The target is a bacterial TOBE domain-containing protein.

Target sequence: MVTHDQEEALTMADRILVMDKGRLAQNGSPFDIYDRPATPFVAAFIGSMNFLQNAVKVGDAVYRVGGCDLQIKGENGTRREAVGSSATIAIRPEDIMIWADRREAHNTVLTEVQRIEYRGSIFRVGLQLKACNENTALVEADVPSEKIRRLNICPAMALPVQFPMDRLRVYSA

Starting binder sequence: MSEEEKEALDEILEILDEMDEDGKIVVIGEFLREILEEIEDKDFIAEELLKIDDKNAIFILRPKKR

Modelled complex:
């Protein structure tokens, strides 16, 4: 989506300002814009982002989407909204952990591999969350080529993934 | 211009005024021509780097040197 030349230009800036319909949606360093995008609009312009729509707040820092309960930690989660509020959950493809070691138990979700796309040093892997109903939730994960080979990742394979609590973002919906 | 657009312009100009001659801002998104004209009228440079789609573009804003 974003070209190499485009990325080089953006990283040369001292600040990035994102405009949405004549309004300043965010102003920050390139790192802040990438690491802490203020809105889904901002998140969509720099790098890649998965959006899990129709999430519902079910507890303090806990959101349910497609039958999965995801815990969100720290500044990434919203604490002001009431239980029952709708939200959009977001995570970048490079932050999804494939076949994670057992150091953390939170936010492990079984998926099914739908597609594998070569992108150079990584593969972008399409994953269908299996805890979801017939309204399929799909996410993309960036997986190093070495890991693709080692785990023999292929379409239709069941693949546990982890959504790290500190890498999930929450947006009001 | 709307009040939101004026607020955005004021913030952009404040940032540009605080930058040294070598500073650069990248602006991404739908940028109203009126805002760009105001920036240029205040002796700053606005250059379109790349069109993203029908509505969105990337601009570099920077002070004029000397």
């Amino acid at each position: 989506m974003v070209t190499h030349d485009q990325e080089e230009a953006l990283t040369m800036a001292d600040r990035i300002l994102v405009m949405d319909k004549g309004r300043l949606a965010q102003n920050g360093s390139p790192f802040d814009i990438y690491d802490r995008p203020a809105t889904p609009f901002v998140a969509a312009f720099i790098g890649s982002m998965n959006f899990l729509q129709n999430a519902v707040k079910v507890g303090d820092a806990v959101y349910r989407v497609g039958g999965c309960d995801l815990q969100i930690k720290g500044e990434n989660g919203t604490r002001r909204e009431a239980v029952g509020s709708s939200a959009t959950i977001a995570i970048r493809p490079e932050d999804i952990m494939i076949w994670a070691d057992r150091r953390e138990a939170h936010n492990t979700v079984l998926t099914e591999v739908q597609r594998i796309e070569y992108r150079g040093s990584i593969f972008r892997v399409g994953l269908q969350l299996k805890a979801c109903n017939e309204n399929t939730a799909l996410v993309e994960a960036d997986v190093p080529s070495e890991k693709i080979r080692r785990l023999n990742i292929c379409p239709a394979m069941a693949l546990p993934v982890q959504f790290p609590m500190d890498r999930l973002r929450v947006y009001s919906a | 211009m709307s009040e939101e657009e004026k607020e955005a312009l004021d913030e952009i100009l404040e940032i540009l005024d605080e930058m040294d001659e070598d500073g650069k801002i990248v602006v991404i998104g739908e940028f109203l021509r009126e805002i760009l004209e105001e920036i240029e009228d205040k002796d700053f440079i606005a250059e379109e780097l790349l069109k993203i789609d029908d509505k969105n573009a990337i601009f570099i804003l920077r002070p004029k040197k000397r």

Every structure and outcome here came from a prediction model, and no binding was measured.

The first step combined L49R, in the binder's second strand, with I52Y in the following loop, and the ranking hardly moved. Arginine only grazed the target's E8 and M12. Tyrosine kept isoleucine's contact with the target's F45 and added a hydrogen bond to Q6, but the binder's I58 lost its hold on that same glutamine. The starting design remained the current lead.

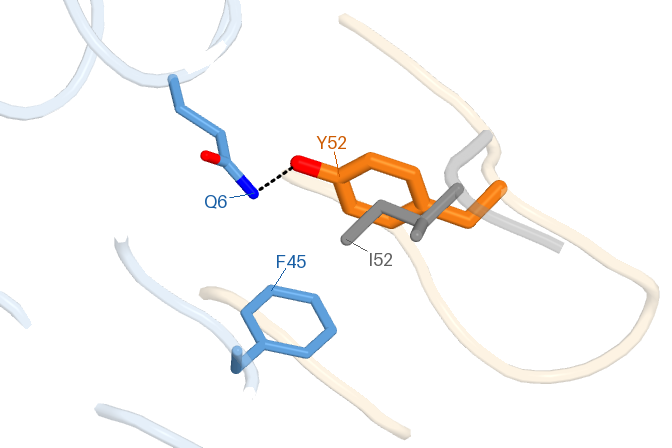
I52Y beside the target's Q6 and F45, with the old side chain in gray, the new one in orange and target residues in blue. Only one of the repeated predictions is pictured each time, with dashes for its possible hydrogen bonds; only those that persist from model to model count as bonds in the text.

Two loop substitutions, G23D and E30P, left the modelled interaction about as strong as before. Aspartate rested against the target's D14, at the price of bringing two negative charges together. Position 30 stayed on the fringe, brushing the target's M19. Neither was kept.

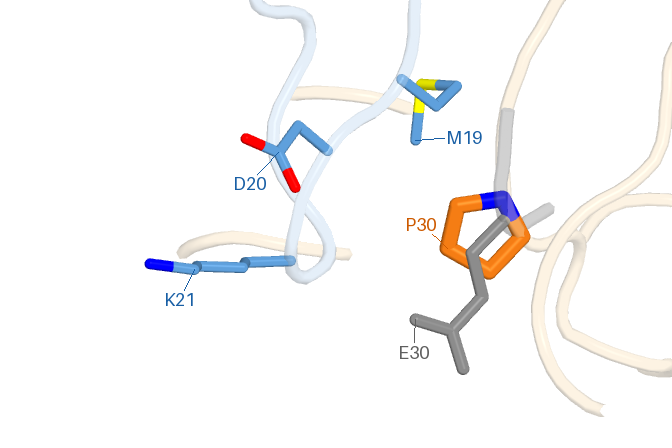
E30P near the target's M19, D20 and K21.

I15F, in the first helix, and M19F, in the loop beyond it, were predicted to destabilize the complex severely. The binder's I15 had lain against the target's R15 and L17, while its M19 had skimmed D14. Two rigid rings may have been too bulky here, but the model could not place the variant reliably.

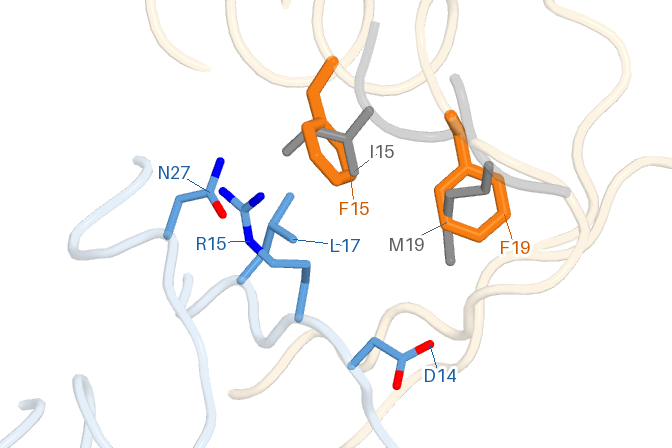
I15F and M19F with the target's D14, R15, L17 and N27.

With A8M and I12Q in the first helix and I25V in the first strand, the design ranked far lower. Alanine had sat against the target's M19, and both isoleucines against its L17. No dependable binding mode emerged. Crowding at position 8 and thinner hydrophobic cover for the target's L17 were both plausible causes.

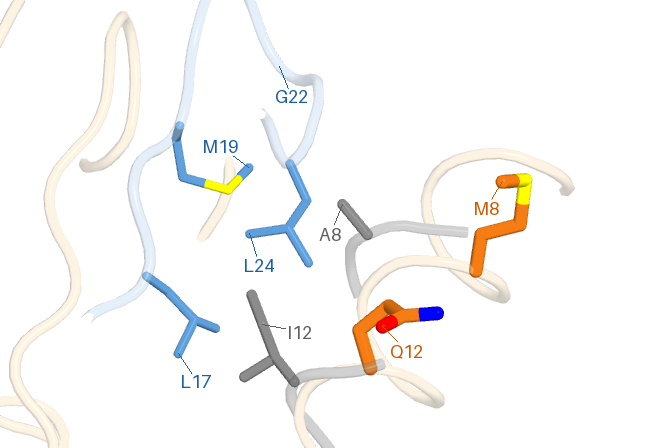
I12Q and A8M, overlaid on the earlier pose, with the target's L17, M19, G22 and L24.

The modelled interaction also became much weaker with E5I, I12S and K24L, and its geometry was uncertain. The binder's E5 had touched the target's G22, and K24, in the first strand, had hydrogen-bonded to D14. Leucine could in principle retain backbone bonds, whereas a small, polar serine could hardly replace isoleucine against the target's L17. That made I12S a suspect, though it was not tested alone.

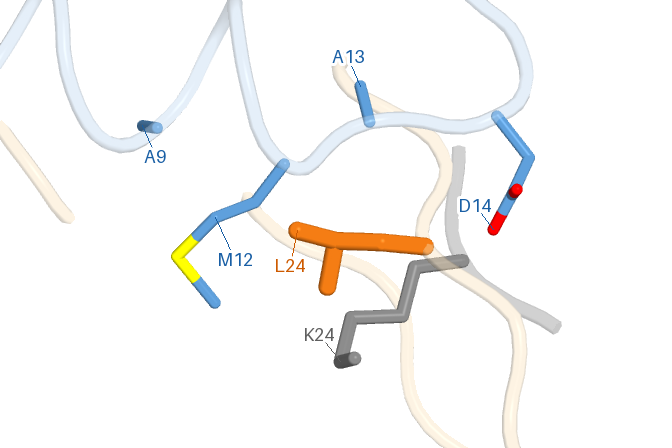
K24L near the target's A9, M12, A13 and D14.

F31P and L50E made no appreciable difference to the ranking and were set aside. In the loop after the first strand, proline gave up most of phenylalanine's contact with the target's M19, which the binder's I12 now reached. In the second strand, position 50 moved from the target's Q6 to D5, pairing like charges without an evident net penalty.

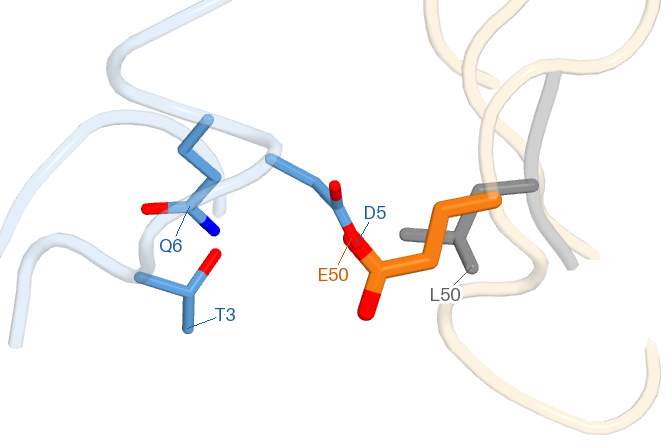
L50E with the target's T3, D5 and Q6.

Next came I12N, L49Y and, in the third strand, I58F, which together ranked far lower. The original residues had met the target's L17, A9 (lightly) and Q6, respectively. With no trustworthy pose, the new contacts could not be read, but once again a large drop accompanied a polar residue at position 12.

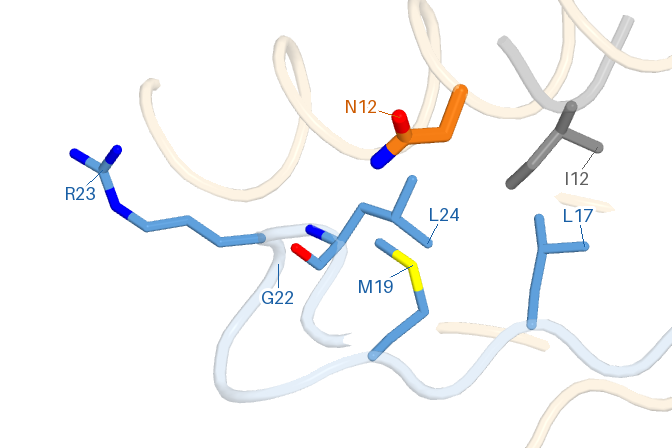
I12N beside the target's L17, M19, G22, R23 and L24.

I35M, in the second helix, and L50K were predicted to stabilize the complex. The longer, flexible methionine settled against the target's M19, which isoleucine had scarcely reached. Lysine traded leucine's contact with the target's Q6 for a salt bridge to D5, a more natural partner for a positive charge than for the glutamate tried earlier. Either could have helped, and both entered the current lead.

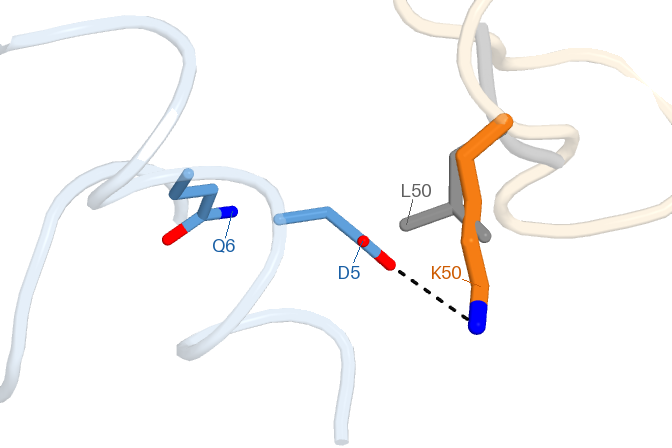
L50K with the target's D5 and Q6.

The modelled interaction grew stronger with E4D and V27L, and the pair was carried forward. In the first helix, aspartate preserved the salt bridge that glutamate had been making to the target's R23. In the first strand, leucine's extra reach turned a glancing contact with the target's L17 into close packing, the likelier source of the gain. The binder's E5 and K24 also gained backbone hydrogen bonds, although E11 lost its bond to the target's N27.

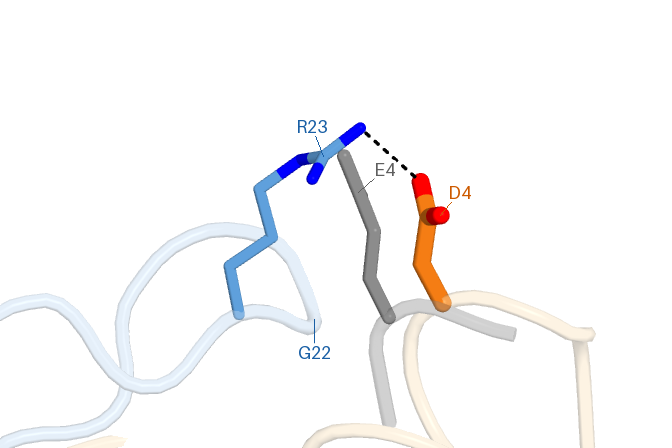
E4D next to the target's G22 and R23.

V26L and G29D ranked far below the current lead. Position 26, in the first strand, kept its backbone bonds to the target's R15 and L17, but its side chain shifted from A13 to A9 and I16. Aspartate, in the next loop, pressed on the target's nonpolar M19. The binder's I28 and M35 lost their contacts with the target's I16 and M19, respectively, suggesting that the added bulk displaced useful neighbours.

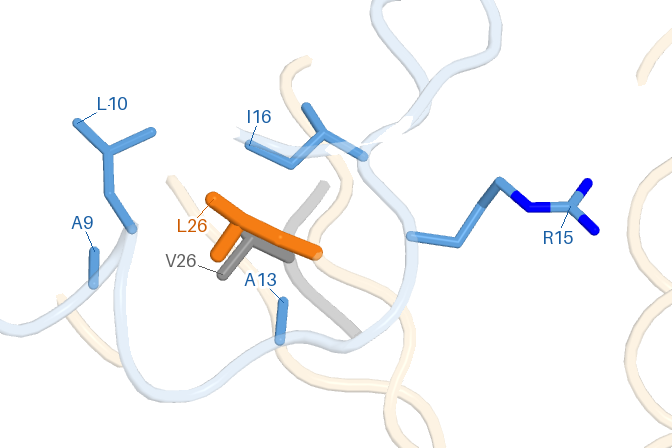
V26L among the target's A9, L10, A13, R15 and I16.

I15T, V26A and D43G ranked higher and joined the current lead. Threonine turned simple contact with the target's N27 into a hydrogen bond, and the binder's E11 regained its own bond there. Alanine gave up touching the target's A13 but retained the backbone pairing, perhaps letting the strands sit together more comfortably. Loop position 43 had no lasting target contact before or after. The three contributions could not be separated.

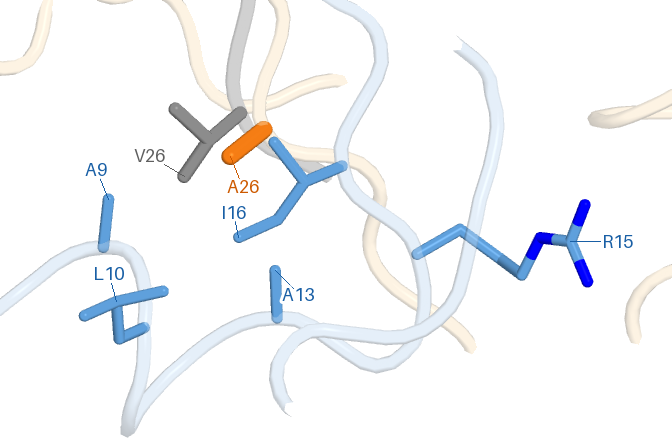
V26A with the target's A9, L10, A13, R15 and I16.

For L27K and F31G, the prediction was a far less stable complex. The binder's L27 had covered the target's L17 and M19, with F31 also on M19. Neither replacement held on to the target, and the binder adopted a different pose. A charge and a missing side chain were presumably poor matches for this greasy patch.

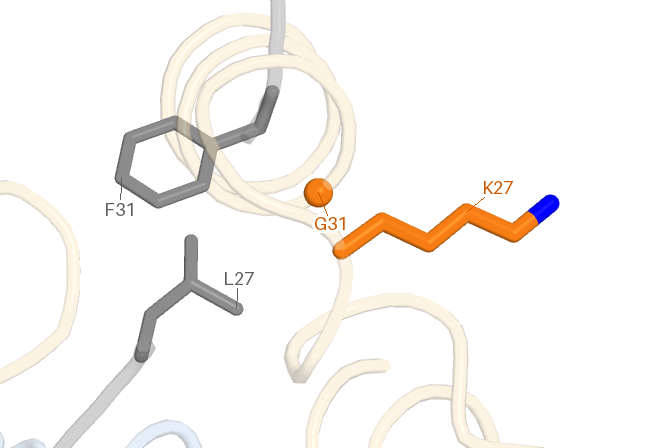
L27K and F31G, with the old binder overlaid on the new pose and no target residues drawn.

Restoring two original valines, through A26V and L27V, weakened the modelled interaction. The binder's V26 touched the target's A9 and A13, but V27 only skimmed L17 and M19, and K24 lost a backbone bond to the target's R15. This supported having the smaller residue at 26 and the longer one at 27, without showing which mattered more.

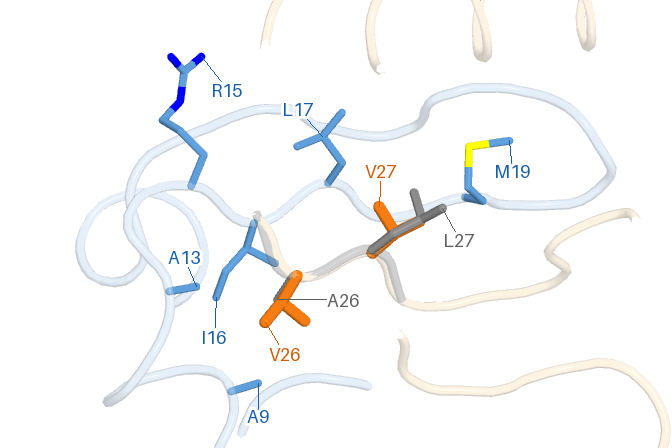
A26V and L27V with the target's A9, A13, R15, I16, L17 and M19.

The design ranked much lower with L27F and L49Y. Phenylalanine lost leucine's contacts with the target's L17 and M19, so being hydrophobic was apparently not enough. Tyrosine left the target's M12 for D5 and A9, hydrogen-bonding to the D5 backbone. The pose shifted, and the binder's A8, E11 and N56 each lost a contact.

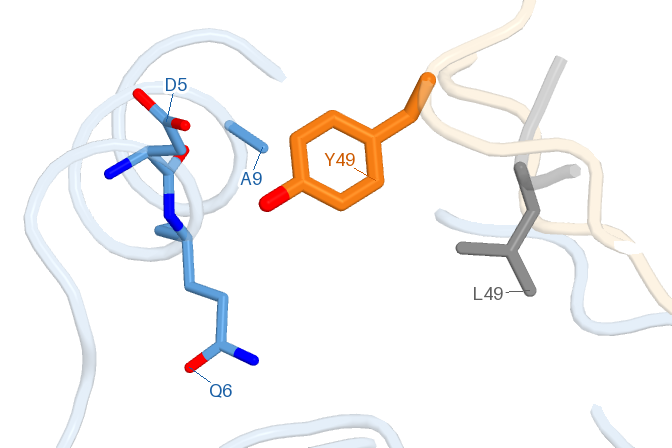
L49Y with the target's D5, Q6 and A9, the old binder overlaid on the new pose.

I25K, I28Q and I52M were predicted to destabilize the complex greatly. The two first-strand isoleucines had rested on the target's L17 and I16, and their polar replacements made no sustained contact. Even the backbone bonds from position 28 to the target's L17 and M19 disappeared. In the altered pose, methionine met the target's F41 instead of F45. The strand pairing probably depended on hydrophobic support.

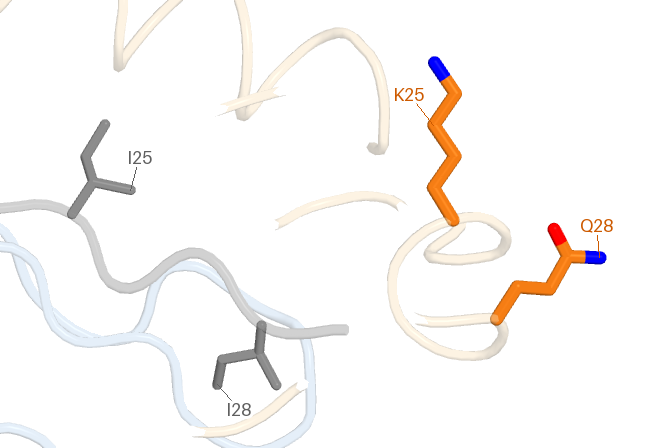
I28Q and I25K, with the old binder overlaid on the new pose and no target residues drawn.

A much weaker modelled interaction followed D4L, I12H and K24H. Leucine forfeited the salt bridge to the target's R23. Histidine at 12 left the target's L17 for L24 and N27, while the binder's E5, A8 and E11 lost packing contacts. Histidine at 24 preserved lysine's backbone bonds, which pointed to the helix substitutions as the likelier problem.

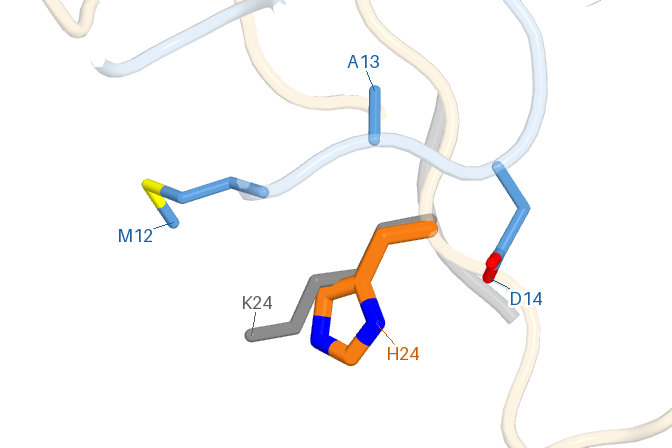
K24H beside the target's M12, A13 and D14.

E5L, A8G and T15D, all in the first helix, ranked far lower. The outgoing residues had engaged the target's G22, M19 and N27, respectively. Glycine removed a packing methyl group and tends to loosen helices, but the pose was too uncertain to establish a cause.

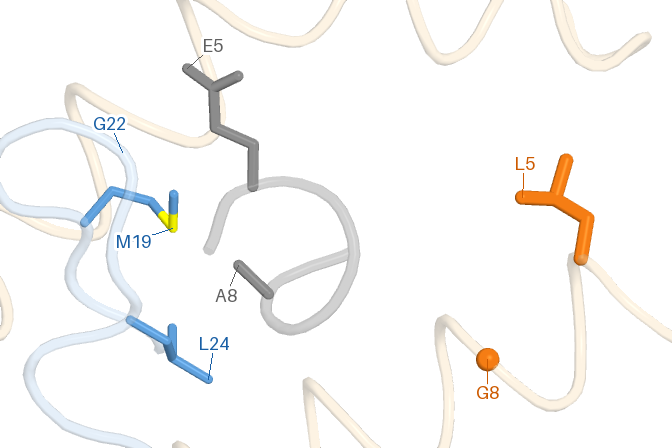
A8G and E5L, overlaid on the earlier pose, with the target's M19, G22 and L24.

E11V and I12M left the predicted stability essentially unchanged and were not adopted. Valine still touched the target's L24, while methionine covered both L17 and M19, consistent with position 12 needing a hydrophobic residue. The binder's hydrogen bonds from positions 11 and 15 to the target's N27 vanished, perhaps offset by new backbone bonds from the binder's E30 to the target's M19 and G22.

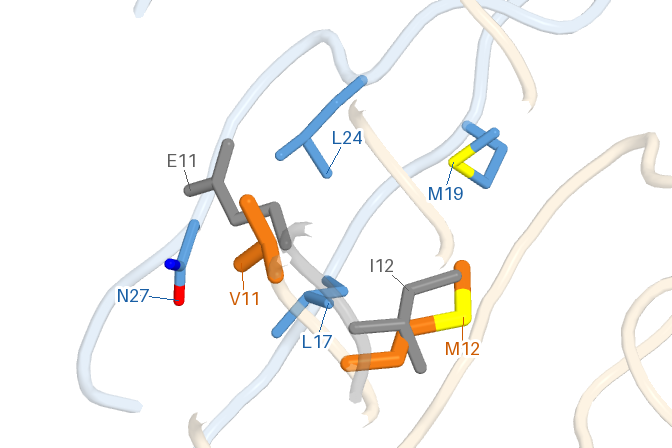
E11V and I12M with the target's L17, M19, L24 and N27.

The best design overall carried E4D, I15T, V26A, V27L, I35M, D43G and L50K. It ranked far higher than the start, with a confidently predicted interface.

Final binder sequence: MSEDEKEALDEILETLDEMDEDGKIALIGEFLREMLEEIEDKGFIAEELKKIDDKNAIFILRPKKR

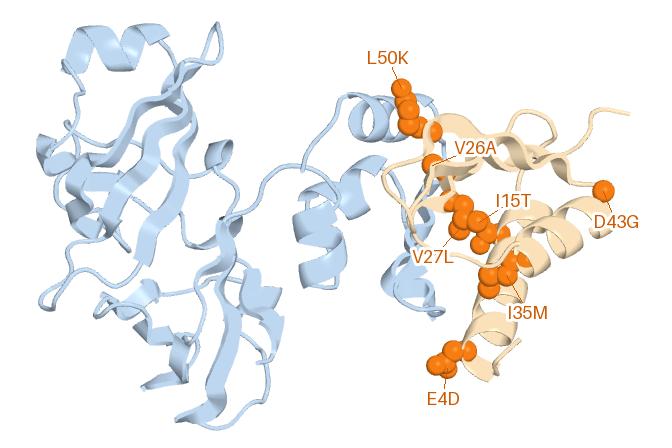
The final complex, with the target in pale blue, the binder in pale orange and side chains that differ from the start as orange spheres.

The predictions favored a binder that pairs its backbone at positions 24, 26 and 28 with the target's D14, R15, L17 and M19, then covers that strand with well-fitted hydrophobic side chains. On the binder, that meant isoleucine or methionine at 12, isoleucine at 25 and 28, leucine at 27, methionine at 35 and small alanines at 8 and 26. Around this core, the preferred design placed an acidic residue at 4 against the target's R23, threonine at 15 against N27 and lysine at 50 against D5, although the N27 hydrogen bonds appeared replaceable.

The predictions argued against polar residues at binder positions 12, 25, 27 and 28, extra bulk at 26 and an aromatic ring at 27. Because these substitutions always came in combinations, the overall pattern is firmer than the verdict on any single residue.